Student: How does a small protein grip a surface made mostly of beta strands, where backbone groups need hydrogen bonds and greasy side chains need cover? The target is holo-[acyl-carrier-protein] synthase from Alphaproteobacteria.

Target sequence: MNPVGLGFDLVDLERFRLLYGDSDPDTLCRVFTPHELEVTAAGADRWHRLAARWAVKEAVLKVLGGMQDGMSWTDIELRTAPDGSPSVKLHRGASAKAQSLGITSWLVSISHTDNTVGAVTIGAST

Starting minibinder, 72 residues: MTRIYRMTTEDGREFDLPVDLGEHEDVDYSLDGSAPPPPGVITAYLYDEDGRRYRLRLDATERTVVFERLPQ

The two are predicted to dock like this:
């Protein structure tokens, strides 16, 4: 594997919940994909799981060089395999940007404490 | 905010790697459940798209990343 770039982000859970806790569905849909909203809709830890996805999106975006014309937050999607491992899927403008950088795959780490969620991403070439 | 780190993989290859920690360059953080690392150090287990696991130690003071693939 040939790493191309690394990004890192931390999300304060209390602040995240205050900013997005009362958001209408249209606002959440501008950030999270339908799949992300569906898989996080149930359970007491909804805001932890959404914050994890936000941290991953931010970390990926840092590798891509920041938000650019033709991208949206929904272009960067966190998926979960049956064994519980996380994976990154890119769409549309974010996928095109990754391709232009030679990135063909992603590595991801997510962890949280009581008050924070952290994410590391690495974009890599074959 | 993007800075160049020296990355070393388990096969001995070294790269110049663009790293963007945003505003978190002085944070100590463990994403692998280990004891808190020294200031400016991030440790993590990362997963690729096939679920393979890798170990990372990033040192923002030395501007180094050590990266290795773990056994299945």
């Amino acid at each position: 594997m040939n790493p191309v770039g690394l990004g890192f982000d931390l999300v304060d859970l209390e602040r995240f919940r205050l900013l997005y806790g009362d958001s209408d569905p249209d606002t959440l849909c501008r950030v999270f994909t339908p799949h992300e909203l569906e898989v996080t809709a149930a359970g007491a830890d909804r805001w932890h799981r959404l914050a994890a996805r936000w941290a991953v999106k931010e970390a990926v975006l840092k590798v891509l060089g920041g938000m650019q014309d033709g991208m949206s937050w929904t272009d960067i999607e966190l998926r979960t395999a049956p064994d519980g491992s996380p994976s990154v899927k890119l769409h549309r403008g974010a996928s095109a940007k990754a391709q232009s950088l030679g990135i063909t795959s992603w590595l991801v780490s997510i962890s949280h404490t009581d008050n924070t969620v952290g994410a590391v991403t690495i974009g890599a070439s074959t | 905010m993007t800075r160049i780190y020296r990355m070393t993989t388990e096969d001995g290859r070294e790269f110049d790697l663009p790293v963007d920690l945003g505003e978190h360059e002085d944070v100590d953080y463990s994403l692998d459940g280990s004891a808190p690392p020294p200031p400016g150090v991030i440790t993590a287990y990362l997963y690729d798209e096939d679920g393979r696991r890798y170990r990372l130690r990033l040192d923002a003071t030395e501007r180094t990343v050590v990266f290795e693939r773990l056994p299945q």

Tutor: The starting design pairs its strands with the target's and lays side chains across the sheet. All structures and binding effects here are computed, not measured. Each step edits the parent sequence, the best binder so far.

Student: What is your verdict on Ile42Thr: a help, a hindrance, or neither?

Tutor: Neither, as predicted, so the parent stays. In binder strand 3, Ile42 rests on target Phe8, which threonine only grazes. That contact seems dispensable.

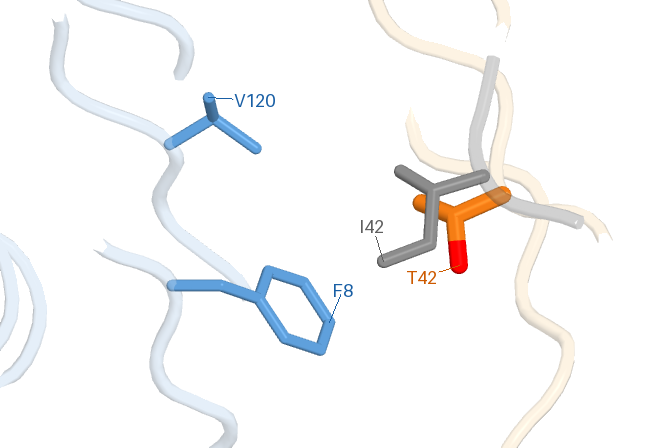
Ile42Thr near target Phe8 and Val120, with the old side chain gray, the new one orange and target residues blue. Dashes in these pictures mark polar contacts in a single prediction; the discussion ignores those that don't recur across predictions.

Student: What's the binding outcome of Tyr29Met?

Tutor: No meaningful predicted shift, so tyrosine stays. In this binder loop, methionine loses the hydrogen bond to target Thr116 but still covers Phe8, Leu10 and Gly118, suggesting that nonpolar cover suffices.

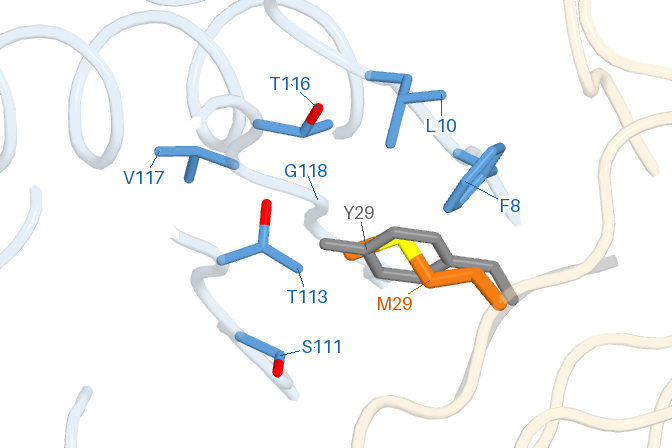
Tyr29Met among target Phe8, Leu10, Thr116 and Gly118.

Student: Does Leu31Lys + Leu56Phe compromise recognition of the target?

Tutor: Yes, modelled recognition suffers, and both are dropped. Binder loop residue Leu31 spans target Ser109 to Ser111 and Gly118 to Val120, while lysine keeps only Ser111. Phe56, in binder strand 4, gains target Val120. Charge on a largely nonpolar patch may be responsible, but neither edit is tested alone.

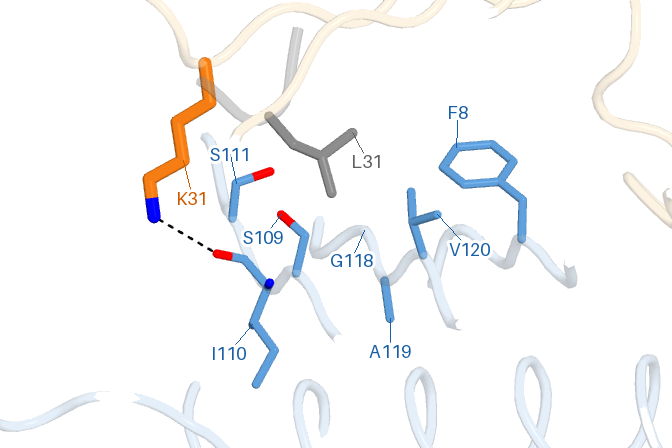
Leu31Lys beside target Ser109 to Ser111 and Gly118 to Val120.

Student: Is Glu49Pro a gain-of-affinity edit?

Tutor: Yes, predicted affinity improves, and Pro49 joins the parent sequence. It still touches target Ser105 but loses a hydrogen bond to the Trp106 backbone. Contacts don't explain the gain; proline may stiffen this binder loop.

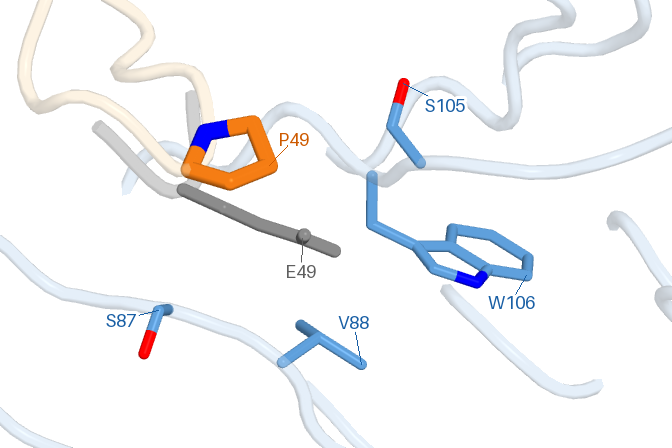
Glu49Pro near target Ser105 and Trp106.

Student: Choose one label for Asp20Phe: beneficial, detrimental, or neutral.

Tutor: Detrimental in the model, so aspartate stays. This binder strand 2 position keeps its backbone bonds to target Leu6 and Phe8, and the ring adds contact with Val63. Losing a negative charge beside target Lys62 plausibly outweighs that.

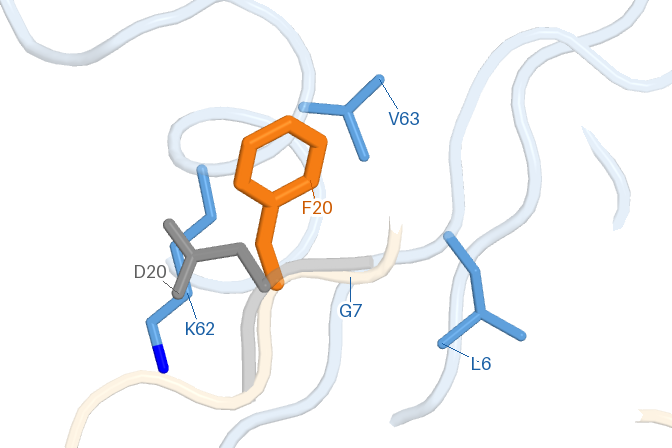
Asp20Phe near target Leu6, Lys62 and Val63.

Student: Does Leu17Tyr + Tyr47Arg help, hinder, or neither?

Tutor: It greatly hinders predicted binding and is discarded. In binder strand 2, Tyr17 loses leucine's contacts with target Pro3 and Leu6. In strand 3, Arg47 forms a salt bridge to target Asp83 but gives up Ser85, Pro86 and backbone pairing with Val108. Binder Pro18 and Asp20 lose their pairing too. Both strands seem to loosen, though the blame can't be divided.

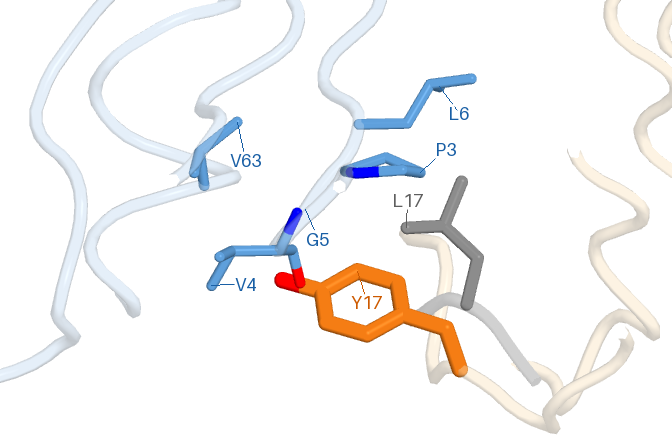
Leu17Tyr beside target Pro3 to Leu6.

Student: What happens to binding with Leu21Trp?

Tutor: A large predicted reduction, so leucine stays. Either loop residue touches target Phe8, but binder Leu31 loses target Ser109, Ile110 and Ala119. The bulky ring may shift the binder on the sheet.

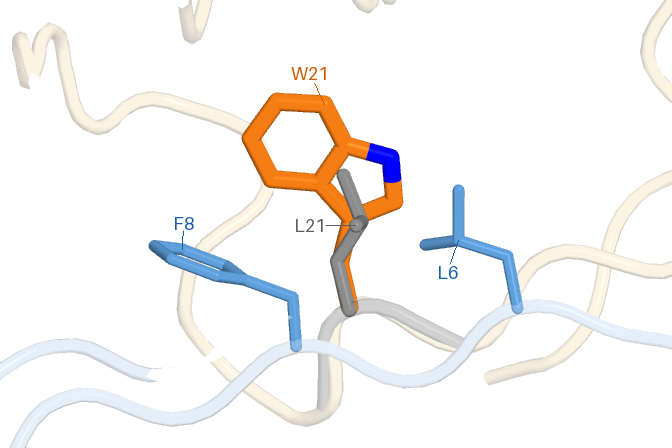
Leu21Trp near target Leu6 and Phe8.

Student: Does Tyr45Val compromise recognition?

Tutor: No, computed recognition improves, and Val45 is carried forward. Its backbone bond to target Ser109 persists, and binder Leu46 now touches that serine too. Beta-branched valine favors strands, so it may steady binder strand 3.

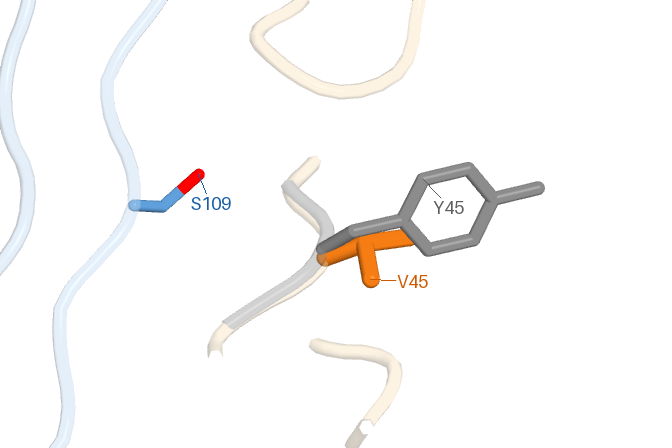
Tyr45Val beside target Ser109.

Student: Does Gly51Gln raise affinity?

Tutor: No, expected affinity is about the same, and glycine stays. In binder strand 4, either residue only brushes target Asp83 and Ser85. Glutamine also skims Ala81, apparently too lightly to matter.

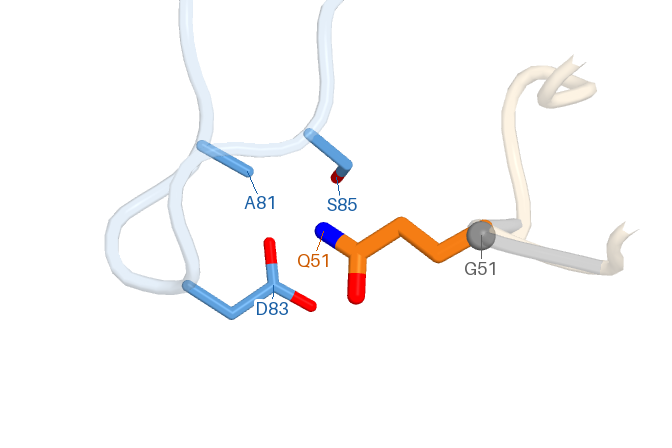
Gly51Gln near target Ala81, Asp83 and Ser85.

Student: Is Leu21Tyr beneficial, detrimental, or neutral?

Tutor: Strongly detrimental, by prediction, and not kept. Tyrosine still meets target Phe8 and adds a backbone hydrogen bond to Lys62, but binder Tyr29 loses its contact with Phe8. As with tryptophan, a large ring seems to disturb other contacts.

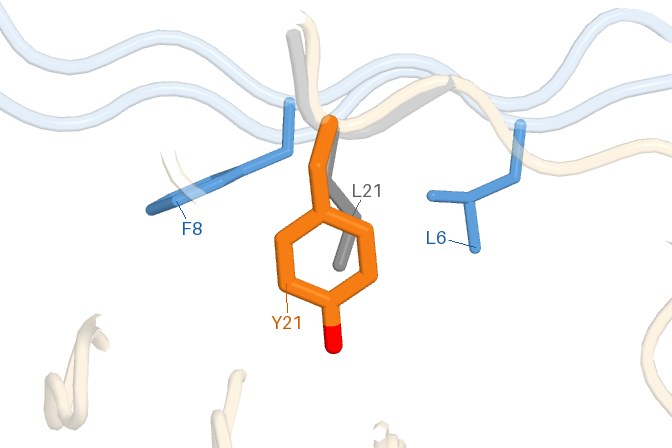
Leu21Tyr near target Leu6 and Phe8.

Student: What is your verdict on Leu46Trp + Tyr54Val?

Tutor: A major predicted hindrance, so the parent stands. Leu46, in binder strand 3, nestles among target Leu107, Val108, Ser109, Val120 and Ile122; tryptophan retains only Leu107 and Ser109. In binder strand 4, Val54 loses tyrosine's reach to target Met1 and Leu107. One may be too large and the other too short, but their effects aren't separated.

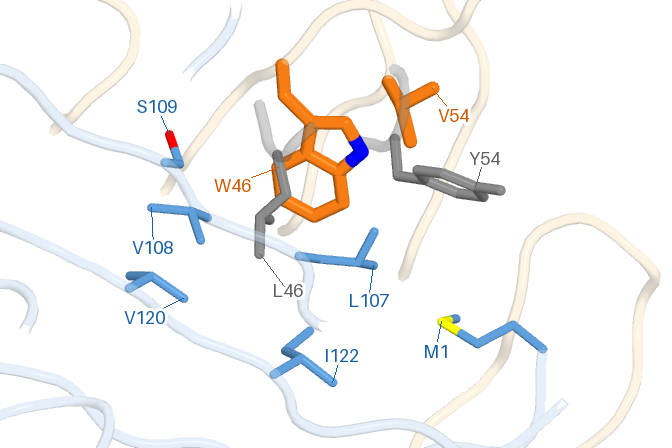
Leu46Trp + Tyr54Val with target Met1, Leu107, Val120 and Ile122.

Student: What's the outcome of Tyr47Leu?

Tutor: No real shift in modelled binding, so tyrosine stays. Leucine lets go of target Pro86 but keeps Ser85 and the backbone bond to Val108, which may matter more than the ring.

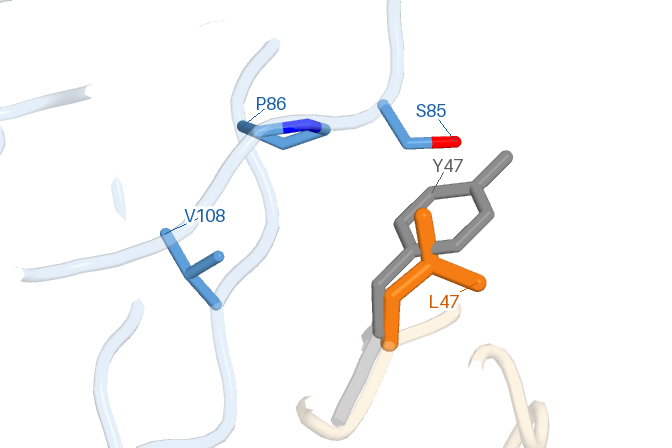
Tyr47Leu near target Ser85, Pro86 and Val108.

Student: Does Val19Lys compromise recognition?

Tutor: Yes, severely in the prediction, and it is dropped. Val19, in binder strand 2, sits against target Leu6, whereas lysine merely grazes Lys62, Val63 and Gly65. Binder Pro18 loses its backbone bond to target Leu6, and binder Leu17 loses target Val4 and Gly5. A charge here probably unseats the strand.

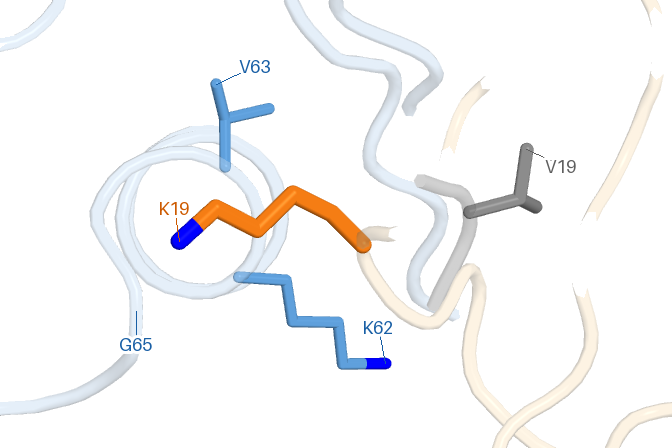
Val19Lys near target Lys62, Val63 and Gly65, with the old binder laid onto the new pose.

Student: Is Tyr47Phe a gain-of-affinity edit?

Tutor: No, computed affinity is essentially unchanged, and the parent remains. Phenylalanine preserves the contacts with target Ser85, Pro86 and Val108, so the hydroxyl looks unnecessary.

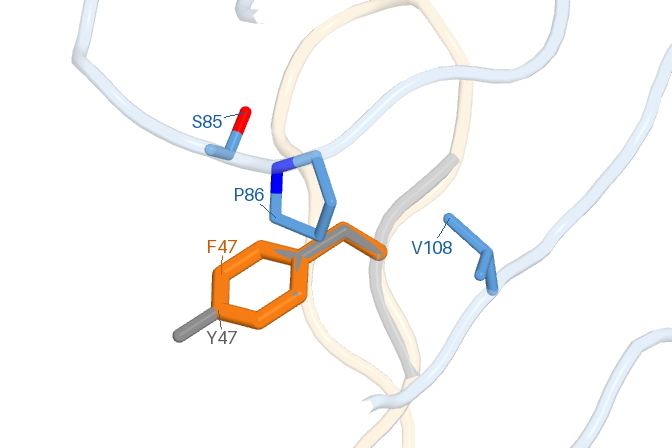
Tyr47Phe near target Ser85, Pro86 and Val108.

Student: Which label suits Leu46Met?

Tutor: Neutral in the model, so leucine stays. Methionine covers the same target residues plus Thr121, suggesting that a flexible nonpolar chain of similar size fits equally well.

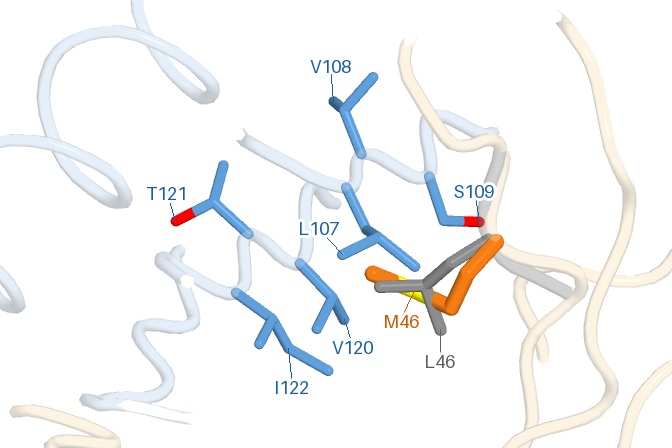
Leu46Met among target Leu107 to Ser109 and Val120 to Ile122.

Student: Is His24Tyr a help, a hindrance, or neither?

Tutor: Neither, really, for predicted binding, and histidine stays. Both loop residues lie against target Phe8, Asp9 and Leu10. Tyrosine adds a hydrogen bond to the Leu10 backbone, perhaps only replacing one made with water.

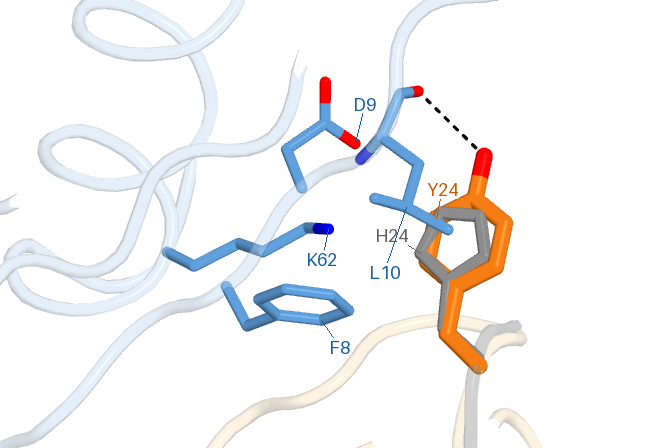
His24Tyr beside target Phe8, Asp9 and Leu10.

Student: What's the binding outcome of Phe15Glu + Asp28Ser?

Tutor: A predicted improvement, and both enter the parent sequence. In binder strand 2, Glu15 gives up phenylalanine's contact with target Pro3, while loop position 28 has no lasting contact either way. Binder Tyr29 gains hydrogen bonds to target Thr116 and the Ser111 backbone, and binder Leu56 meets target Leu6, though binder Arg13 loses its bonds to target Met1 and Asn2. The benefit looks indirect, and neither edit can take sole credit.

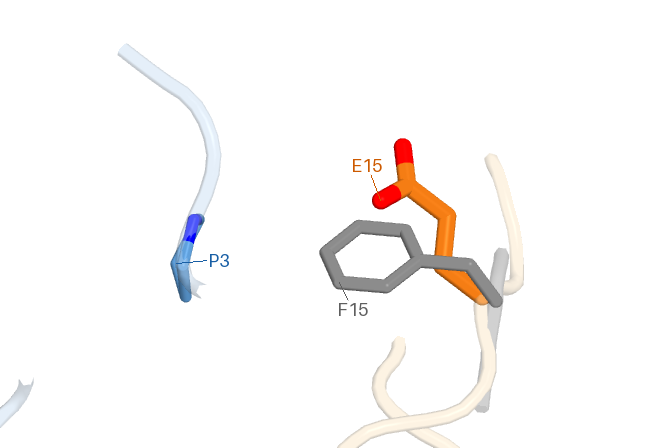
Phe15Glu near target Pro3.

Student: Does Val19Pro compromise recognition?

Tutor: Yes, modelled recognition falls sharply, so valine stays. Proline still touches target Leu6, but binder Pro18 loses its backbone bond to that residue, just as with lysine. Position 19 apparently has to support strand geometry as well as supply a nonpolar contact.

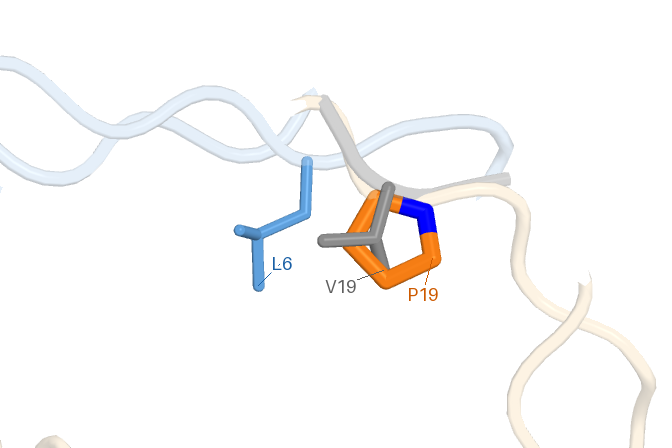
Val19Pro beside target Leu6.

Student: Which design is best overall?

Tutor: The one carrying Phe15Glu + Asp28Ser + Tyr45Val + Glu49Pro, which is predicted to bind far better than the start.

Final sequence: MTRIYRMTTEDGREEDLPVDLGEHEDVSYSLDGSAPPPPGVITAVLYDPDGRRYRLRLDATERTVVFERLPQ

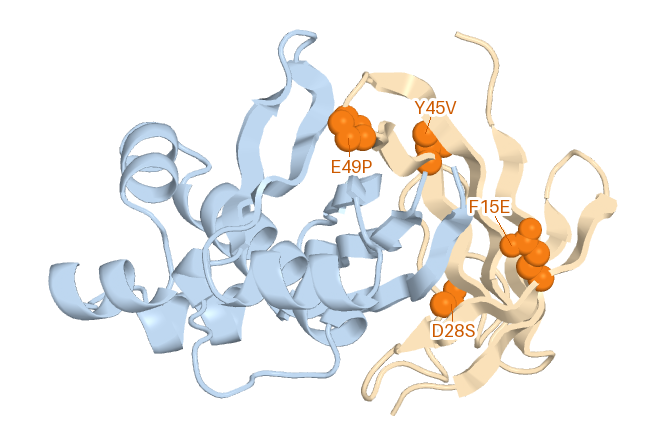
The whole final complex, with the target pale blue, the binder pale orange and side chains that differ from the start as orange spheres.

Student: What does this target want from a binder?

Tutor: The predictions favor backbone pairing in two places: binder Pro18 and Asp20 with target Leu6 and Phe8, and binder position 47 with target Val108. Around these, they favor modest aliphatic side chains, with binder Leu17 and Val19 on target Leu6, binder Leu21 on target Phe8, and binder Leu31 and Leu46 around target Val120. Aspartate is preferred to phenylalanine at binder position 20, beside target Lys62.

They also favor binder Val45, Pro49 and the Glu15 and Ser28 pair, possibly for their effect on the binder's own shape. Methionine is tolerated at 29 or 46, tyrosine at 24, threonine at 42, glutamine at 51, and leucine or phenylalanine at 47.

They argue against large rings at binder position 21 and lysine or proline at 19. Lys31, Phe56, Tyr17, Arg47, Trp46 and Val54 in the binder are suspect, though only from paired edits. Above all, they favor keeping the strands paired, since every variant that loses that pairing fares far worse.